User: The target is the protein with UniProt accession Q56419, or possibly one domain of it. What is its site like?

Target sequence: MEGRTLEEVQEEVFKRHGVLVPKKELEDLAKALEEAGLLLTEKVEARLKEEEEKLKRERPMRLAGLSYPEGEREARAFLEAFRASYPGEGEEARVLLMPHLEPSRVPEVYGAALAALEKTPPPERIYLVGVAHRPLKEKAAALPVPFQTPFGPALPDLPALQALDALLPFELFNTPLAFREEHSLELPLFFLKGRFPEARVLPLLVARRSPELGEALKVVLRDFPGLLVLAVDLSHVGPRFGDTPLTRTLAEEARRRDLGFLERLAEGEPEAALAFLGANPTRIDGVEVVASLLPLLRERKGKVLAHRLDLEAPTLSAVGAGTLVL

Starting minibinder, 104 residues: DMEEKIRELAEKLAKLAQELAELVAQGADPEEIEKKMEEFIRVVLELYELTKEMNNPEAEYWLEMTIELVWEFLDAFMEGNVEDAVEMLMYIAEAAAFLAEELS

Modelled complex:
């Protein structure tokens, strides 16, 4: 089964590029830029440097008014609506796997996470582990600053973060800009902060498999107990992800793959879950998070609370999302 | 051998992303930008096809990140958002450089 041909993708790019940017507008833009100077690259670099300096003090909301409401009252109503979209009861979580996909596309999956949080004693801190969507120089990173939310700032657990940094063979606080627009932290954090307003947070990103991170976190969690949250999505299938167009058979296979993966995690067998994925482990968003955190997942039994394969009809593509408690 | 080809393409992509960023930032002639864009996209597609046959999760991670950034770049460029387009090209250059380093 073949994905899009090279020629088909080339034709799409030419169509988009040539048709959607009229020649006159390009000429006007070129003239304006020439007059403004050859410093646009330097302006972008200066802006990024300025934003990096701001991120050393706090991480502002980027998705308020887009993915969730900006105002606190509206945000609380939003949480209640999402909880109501999941009719089941949760279970206490020591480890919670939840999505970072746009909440409105998988409301009952986020509702299941809220149901689990209802059964979970308020933790002193939350280890929030997302997936880096911008390059990191190291395998993982953290940003030890307040993350703004409609419910107030989520404060960092500095002692736990410093203990983690001290155990790693690389500097943990290495790429502030990677956090600027990172929805895999911001979207789950909205739900977590809304439910646990007093918990401190360790905002972590994984770029590549880091066994060192998992071993270090196992040590840190003994001294600094808390809730571990894996903010990951599941199968990514279809042309948007460099794959063949989605068919009913491929969607069924993706759903089975997601559930088989989650069920093996729920049995306390994370290595078996990874082996179950076989030759295509990278088609599950966040496989690097699971692979990094094996010491924290072994022998923890739990339950899959929800799953949805979210279909994107225009792109013939889909993304899986699930909620798992351990 | 296969990895060497992939590494060379990744290095070429990093350079192309930087060159394209400069052309876009300078407001170069639209035909020059279009020609460089064609070469850039061709290399992205060739690289993607080659690494799908390689069982290296680290390299696949960097490639998948590169592909996503390419789509974000194209969306920004087509919307006329020059500043975001240049920013995405800088990230693409970085991701491609990491891919090449992984295969060194």
């Amino acid at each position: 089964m073949e994905g899009r041909t090279l020629e088909e993708v080339q034709e799409e790019v030419f169509k988009r590029h040539g048709v959607l940017v009229p020649k006159k507008e390009l000429e006007d833009l070129a003239k304006a830029l020439e007059e403004a100077g050859l410093l646009l690259t330097e302006k972008v670099e200066a802006r990024l440097k300025e934003e990096e300096e701001k991120l050393k003090r706090e991480r502002p909301m980027r998705l308020a008014g887009l993915s969730y409401p900006e105002g606190e009252r509206e945000a609380r109503a939003f949480l209640e609506a999402f909880r109501a979209s999941y009719p089941g009861e949760g279970e206490e979580a020591r480890v919670l796997l939840m999505p970072h996909l746009e909440p409105s596309r998988v409301p009952e999956v986020y509702g299941a996470a809220l149901a689990a949080l209802e059964k979970t004693p308020p933790p002193e801190r939350i280890y929030l582990v997302g997936v880096a969507h911008r390059p990191l120089k190291e395998k993982a990173a953290a940003l030890p600053v307040p993350f703004q939310t409609p419910f107030g700032p989520a404060l960092p657990d500095l002692p736990a973060l410093q203990a983690l940094d001290a155990l790693l063979p690389f500097e943990l606080f290495n790429t502030p800009l990677a956090f600027r627009e990172e929805h895999s932290l911001e979207l789950p954090l909205f739900f977590l902060k809304g439910r646990f307003p007093e918990a401190r947070v360790l905002p972590l990103l994984v770029a590549r498999r880091s066994p060192e991170l998992g071993e270090a976190l196992k040590v840190v969690l003994r001294d600094f107990p808390g809730l571990l949250v894996l903010a990951v999505d599941l199968s990514h299938v279809g042309p948007r992800f460099g794959d063949t167009p989605l068919t009913r058979t491929l969607a069924e296979e993706a759903r089975r793959r997601d559930l088989g993966f989650l069920e093996r995690l729920a049995e306390g067998e994370p290595e078996a879950a990874l082996a179950f994925l076989g030759a295509n482990p990278t088609r599950i968003d966040g496989v690097e998070v699971v692979a990094s955190l094996l010491p924290l997942l072994r022998e923890r039994k739990g339950k899959v609370l929800a799953h949805r394969l979210d279909l994107e009809a225009p792109t013939l593509s889909a993304v899986g999302a699930g909620t798992l408690v351990l | 051998d296969m990895e060497e080809k992939i590494r060379e393409l990744a290095e070429k992509l990093a350079k192309l992303a930087q060159e394209l960023a400069e052309l876009v930032a300078q407001g170069a002639d639209p035909e020059e930008i279009e020609k460089k864009m064609e070469e850039f996209i061709r290399v992205v597609l060739e690289l993607y096809e080659l690494t799908k046959e390689m069982n290296n999760p680290e390299a696949e991670y960097w490639l998948e990140m590169t592909i996503e950034l390419v789509w974000e770049f194209l969306d920004a460029f087509m919307e006329g958002n020059v500043e975001d387009a240049v920013e995405m090209l800088m990230y693409i250059a970085e991701a491609a450089a990491f891919l090449a380093e992984e295969l060194s």

Model: The site spans helices and loops. It combines nonpolar target residues such as Leu29, Leu33 and Val44 with charged ones such as Glu25, Arg134 and Arg240. All structures and binding outcomes here come from computation rather than experiment.

User: Each step edits the best binder so far, the reference. What comes of starting with Val24 to Ala, Met37 to Leu and Met78 to Arg?

Model: Predicted binding is far stronger, and this becomes the reference. The starting binder cannot be placed reliably on the target. Now Ala24 rests against target Leu33, Leu37 meets target Leu29 and Ala30, and Arg78 forms a salt bridge with target Glu25. Nonpolar packing beside a charge pair plausibly anchors the binder, though no single swap can take the credit.

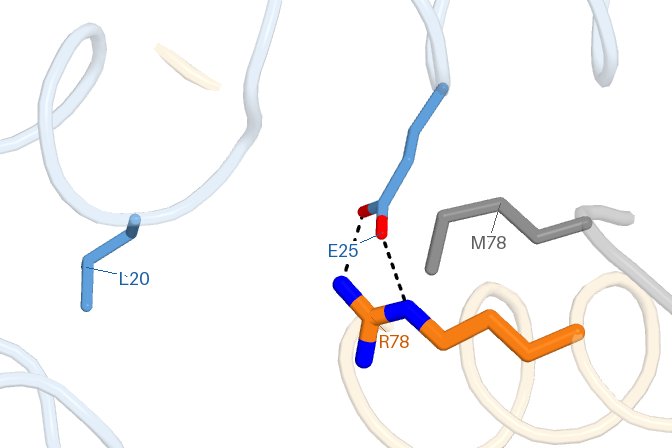
Met78 to Arg near target Leu20 and Glu25, with the old binder overlaid on the new pose, the old side chain gray, the new one orange and target residues blue. Here and below, any dashes link polar atoms that lie close in one sampled model; some don't hold up in repeat predictions, and the text doesn't count them.

User: What about Glu34 to Lys with Ser104 to Asp?

Model: Predicted binding is about the same, so the reference stays. Binder Glu34 pairs with target Lys23 but lies near the like-charged target Glu27. Lys34 pairs with that glutamate instead, perhaps an even trade. Binder position 104 has no lasting contact either way.

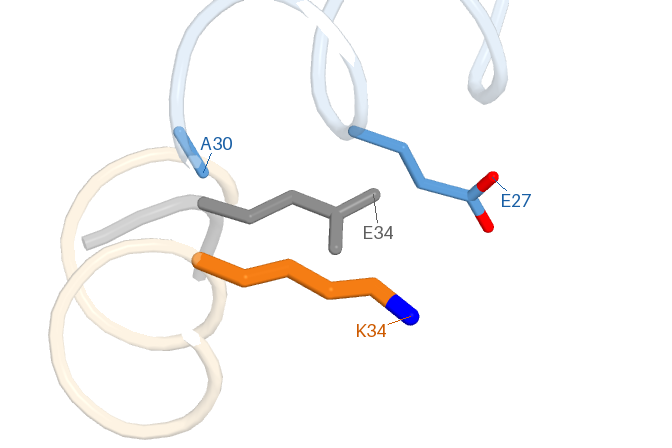
Glu34 to Lys near target Glu27 and Ala30, with the old binder overlaid on the new pose.

User: And Thr51 to Asp with Leu74 to Met?

Model: This step leaves predicted binding essentially unchanged, and neither swap is kept. Neither Thr51 nor Asp51 steadily engages the target. Leu74 sits against target Val21, whereas Met74 only grazes target Val21 and Glu25.

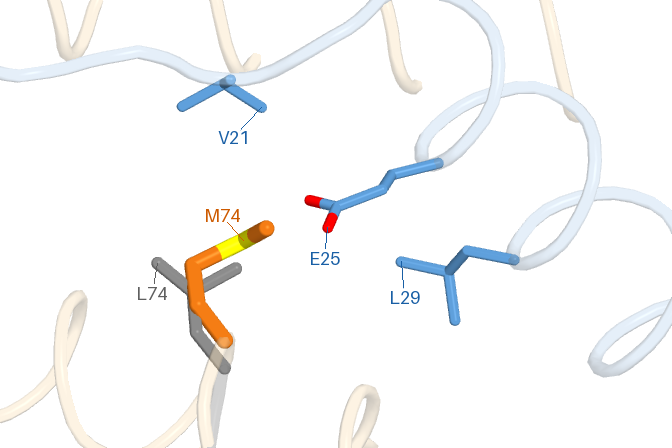
Leu74 to Met beside target Val21, Glu25 and Leu29.

User: How do Ala25 to Gly, Glu64 to Gln and Phe98 to Arg fare?

Model: Predicted binding is weaker, so the reference stands. Ala25 brushes target Gly37 and Leu38, while Gly25 makes backbone hydrogen bonds to target Leu39 and Thr41. Gln64 trades a salt bridge with target Arg283 for a hydrogen bond to the backbone of target Phe241. Arg98 replaces packing against target Pro135 and Leu136 with a bond to the latter's backbone, close to the positive target Arg208. The pose also shifts, which makes blame hard to assign.

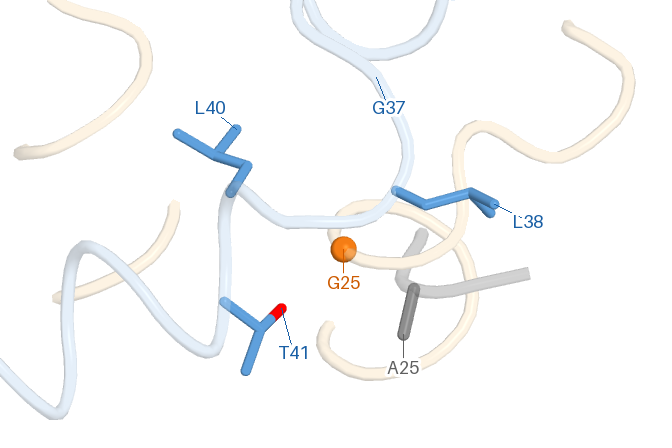
Ala25 to Gly beside target Gly37, Leu38, Leu40 and Thr41.

User: What does Glu60 to Asp do alone?

Model: It strengthens predicted binding and joins the reference. Both acids only skim target Arg283. Elsewhere, binder Thr51 gains contact with target Gly242, and binder Glu49 loses its salt bridge to target Arg16. These contacts do not clearly explain the gain.

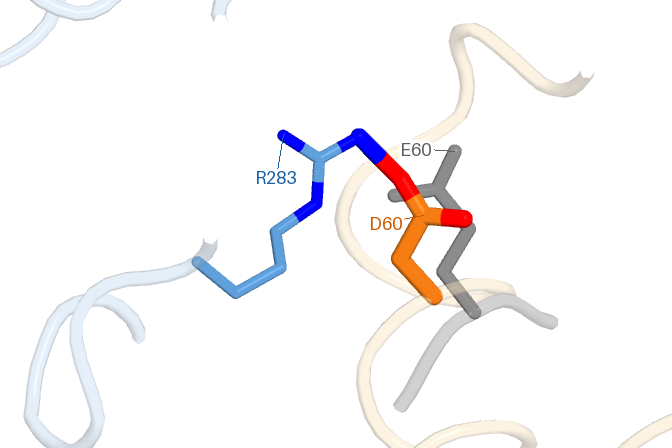
Glu60 to Asp beside target Arg283.

User: What happens with Tyr48 to Trp and Val86 to Ser?

Model: Binding is predicted to be weaker, and both swaps are dropped. Tyr48 nestles among target Val13, His17, Val19, Pro239 and Gly242, hydrogen bonding to that proline's backbone. In a shifted pose, Trp48 lies against target Gly242 and Arg283 and bonds to the glycine's backbone. Val86 touches target Leu40 and Val44, but Ser86 keeps only the leucine. The bulkier ring, the lost nonpolar surface or both may be responsible.

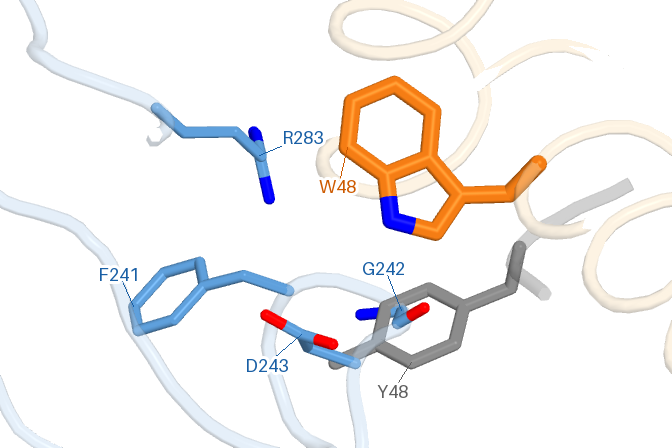
Tyr48 to Trp near target Phe241, Gly242, Asp243 and Arg283, with the old binder overlaid on the new pose.

User: How about Ala25 to Gly, Lys52 to Arg and Leu74 to Met?

Model: Predicted binding holds level, so none is carried forward. Gly25 again bonds to the backbone of target Leu39, and position 74 goes from grazing target Val21 to resting on target Leu29. Lys52 touches target Pro281, whereas Arg52 bonds to the backbone of target His236 and pairs with target Asp243. Repulsion from target Arg257 and Arg283 might offset those additions.

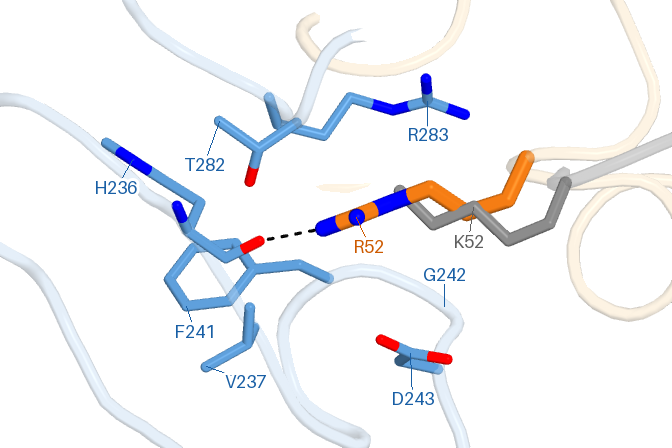
Lys52 to Arg among target His236, Asp243 and Arg283.

User: And Lys52 to Arg by itself?

Model: Again predicted binding is about the same, and the reference stays. Arg52 leaves target Pro281 for the same bonds to target His236 and Asp243, so repulsion is unlikely to be the whole explanation. New polar bonds may barely repay the cost of displacing water.

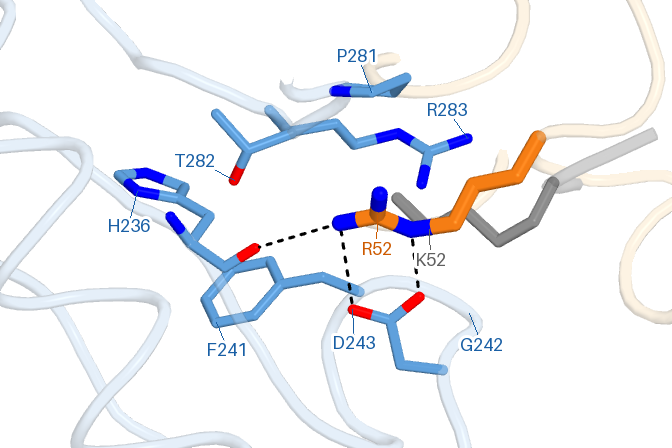
Lys52 to Arg near target His236, Asp243 and Pro281.

User: What follows from Arg42 to Lys, Val44 to Phe, Glu64 to Gln and Phe98 to Arg?

Model: Predicted binding is stronger, and all four enter the reference. Arg42 lies against target Thr5 and Leu6; Lys42 keeps the leucine and bonds to the backbone of target Arg4. Binder position 44 has no steady target contact before or after. Gln64 settles against target Arg283, which Glu64 only skims in the previous reference. Arg98 exchanges packing on target Pro135 for a bond to the backbone of target Leu136.

Binder Lys52 and Glu68 also gain salt bridges, to target Asp243 and Arg240 respectively. Since Gln64 and Arg98 appear in an earlier losing combination too, the accompanying changes seem to matter.

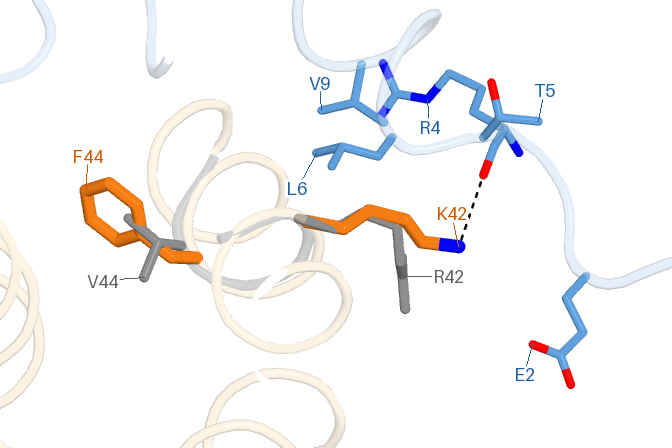
Arg42 to Lys and Val44 to Phe, with target Arg4, Thr5, Leu6 and Val9.

User: What about Trp71 to Tyr, Val86 to Glu and Arg98 to Asp?

Model: Predicted binding becomes far weaker, and the swaps are discarded. The binder no longer has a reliable placement. In the reference, Trp71 contacts target Val19 and Arg240, Val86 meets target Leu40 and Val44, and Arg98 bonds to target Leu136. Shrinking the ring or putting a charge against a nonpolar patch could be costly, but this step cannot separate the causes.

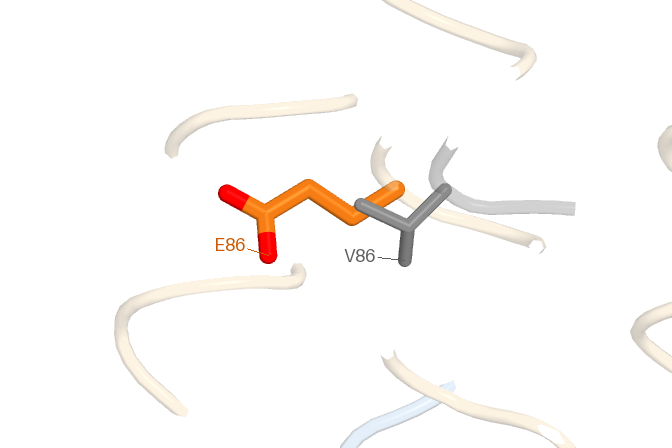
Val86 to Glu, with the old binder overlaid on the new pose and no target residue near enough to draw.

User: How does Asp84 to Lys do?

Model: There is no clear change in predicted binding, so the reference holds. A salt bridge to target Arg47 gives way to one with target Glu181, near the positive target Arg134 and Arg180. The exchange appears roughly balanced.

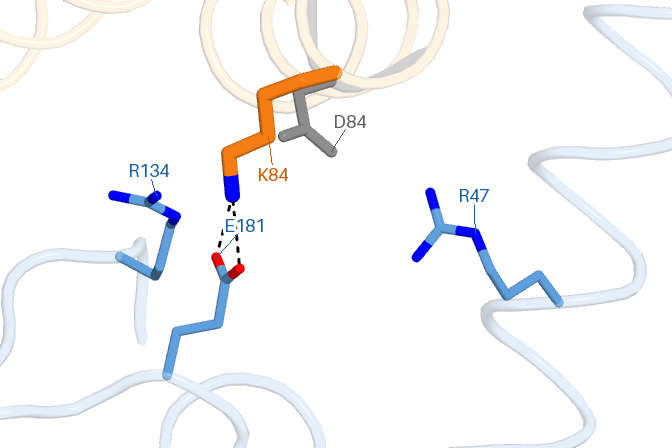
Asp84 to Lys among target Arg47, Arg134 and Glu181.

User: And Ala25 to Gly together with Asp84 to Lys?

Model: The pair gives stronger predicted binding and becomes the reference. Lys84 switches partners as before. Where Ala25 only brushes the target, Gly25 makes backbone hydrogen bonds to target Leu39 and Thr41, perhaps because losing the methyl group allows a closer approach. Lys84 alone is neutral, so glycine appears to make the difference here, although its earlier combinations bring no gain.

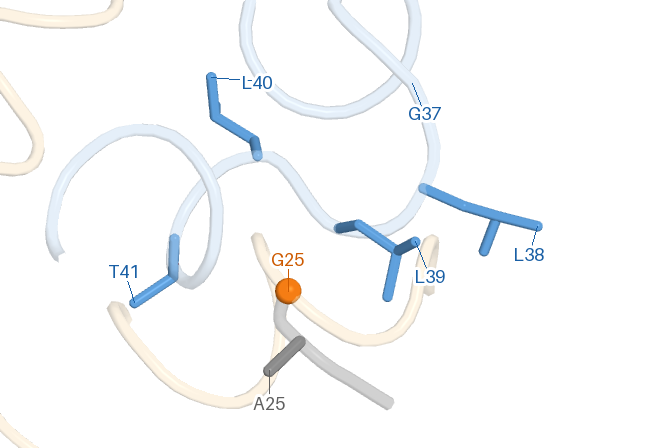
Ala25 to Gly beside target Gly37, Leu38, Leu39, Leu40 and Thr41.

User: What does Glu8 to Gly do?

Model: Predicted binding stays much the same, and the swap is not kept. Neither residue has a lasting contact with the target.

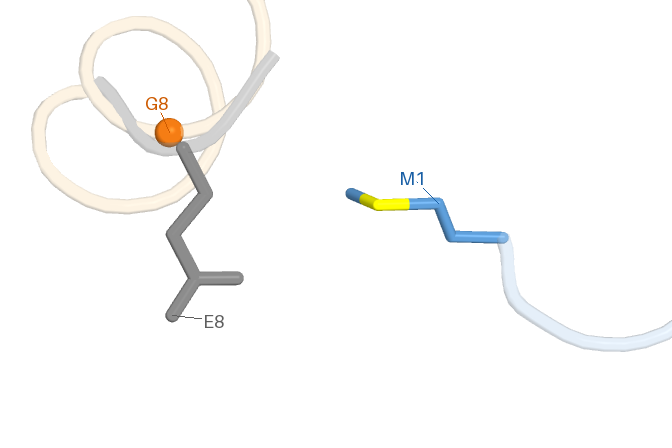
Glu8 to Gly, shown with target Met1.

User: And Ile33 to Lys?

Model: Predicted binding is comparable, leaving the reference in place. Binder Ile33 rests on target Ala30, Leu33 and Glu34, while Lys33 forms a salt bridge with that glutamate. The charge pair may compensate for the lost packing.

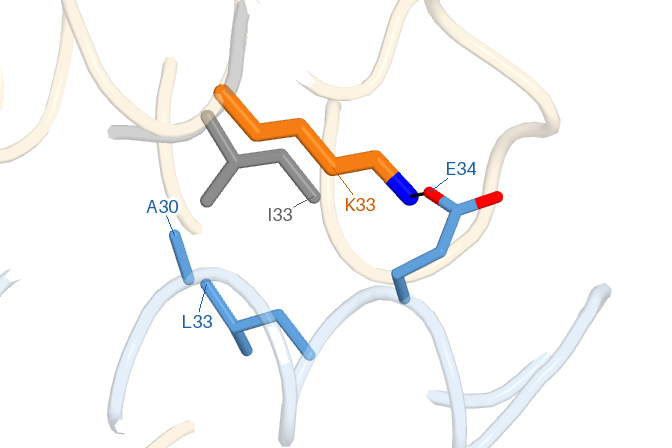
Ile33 to Lys beside target Ala30, Leu33 and Glu34.

User: Which design is best overall?

Model: The one from the step pairing Gly25 with Lys84, whose predicted binding is far stronger than the starting binder's. It also carries Ala24, Leu37, Lys42, Phe44, Asp60, Gln64, Arg78 and Arg98.

Its sequence: DMEEKIRELAEKLAKLAQELAELAGQGADPEEIEKKLEEFIKVFLELYELTKEMNNPEADYWLQMTIELVWEFLDAFREGNVEKAVEMLMYIAEAAARLAEELS

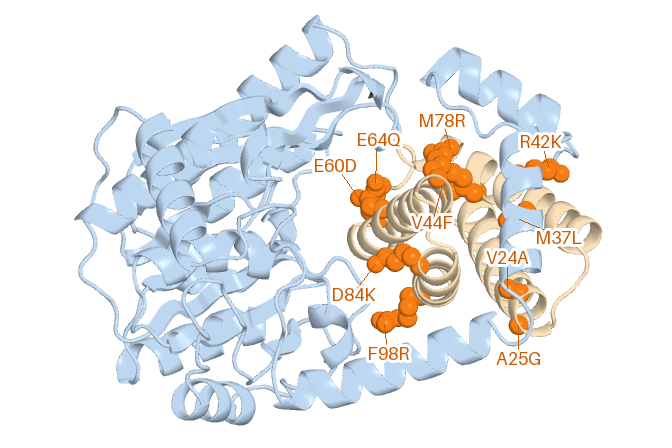
The final complex, with the target pale blue, the binder pale orange and side chains that differ from the start as orange spheres.

User: What does this target want from a binder?

Model: The predictions favor nonpolar side chains against the target's helices: binder Leu37 on target Leu29 and Ala30, and binder Val86 on target Leu40 and Val44. They also favor aromatics that both pack and hydrogen bond, as binder Tyr48 and Trp71 do at target Pro239 and Arg240. Around these, binder Arg78, Lys52 and Glu68 complement target Glu25, Asp243 and Arg240. Glycine at binder position 25 can help in the right company.

They argue against combinations that resize those aromatics and make binder position 86 polar or charged, though these swaps are never tested singly. Merely adding or trading a salt bridge brings little predicted benefit.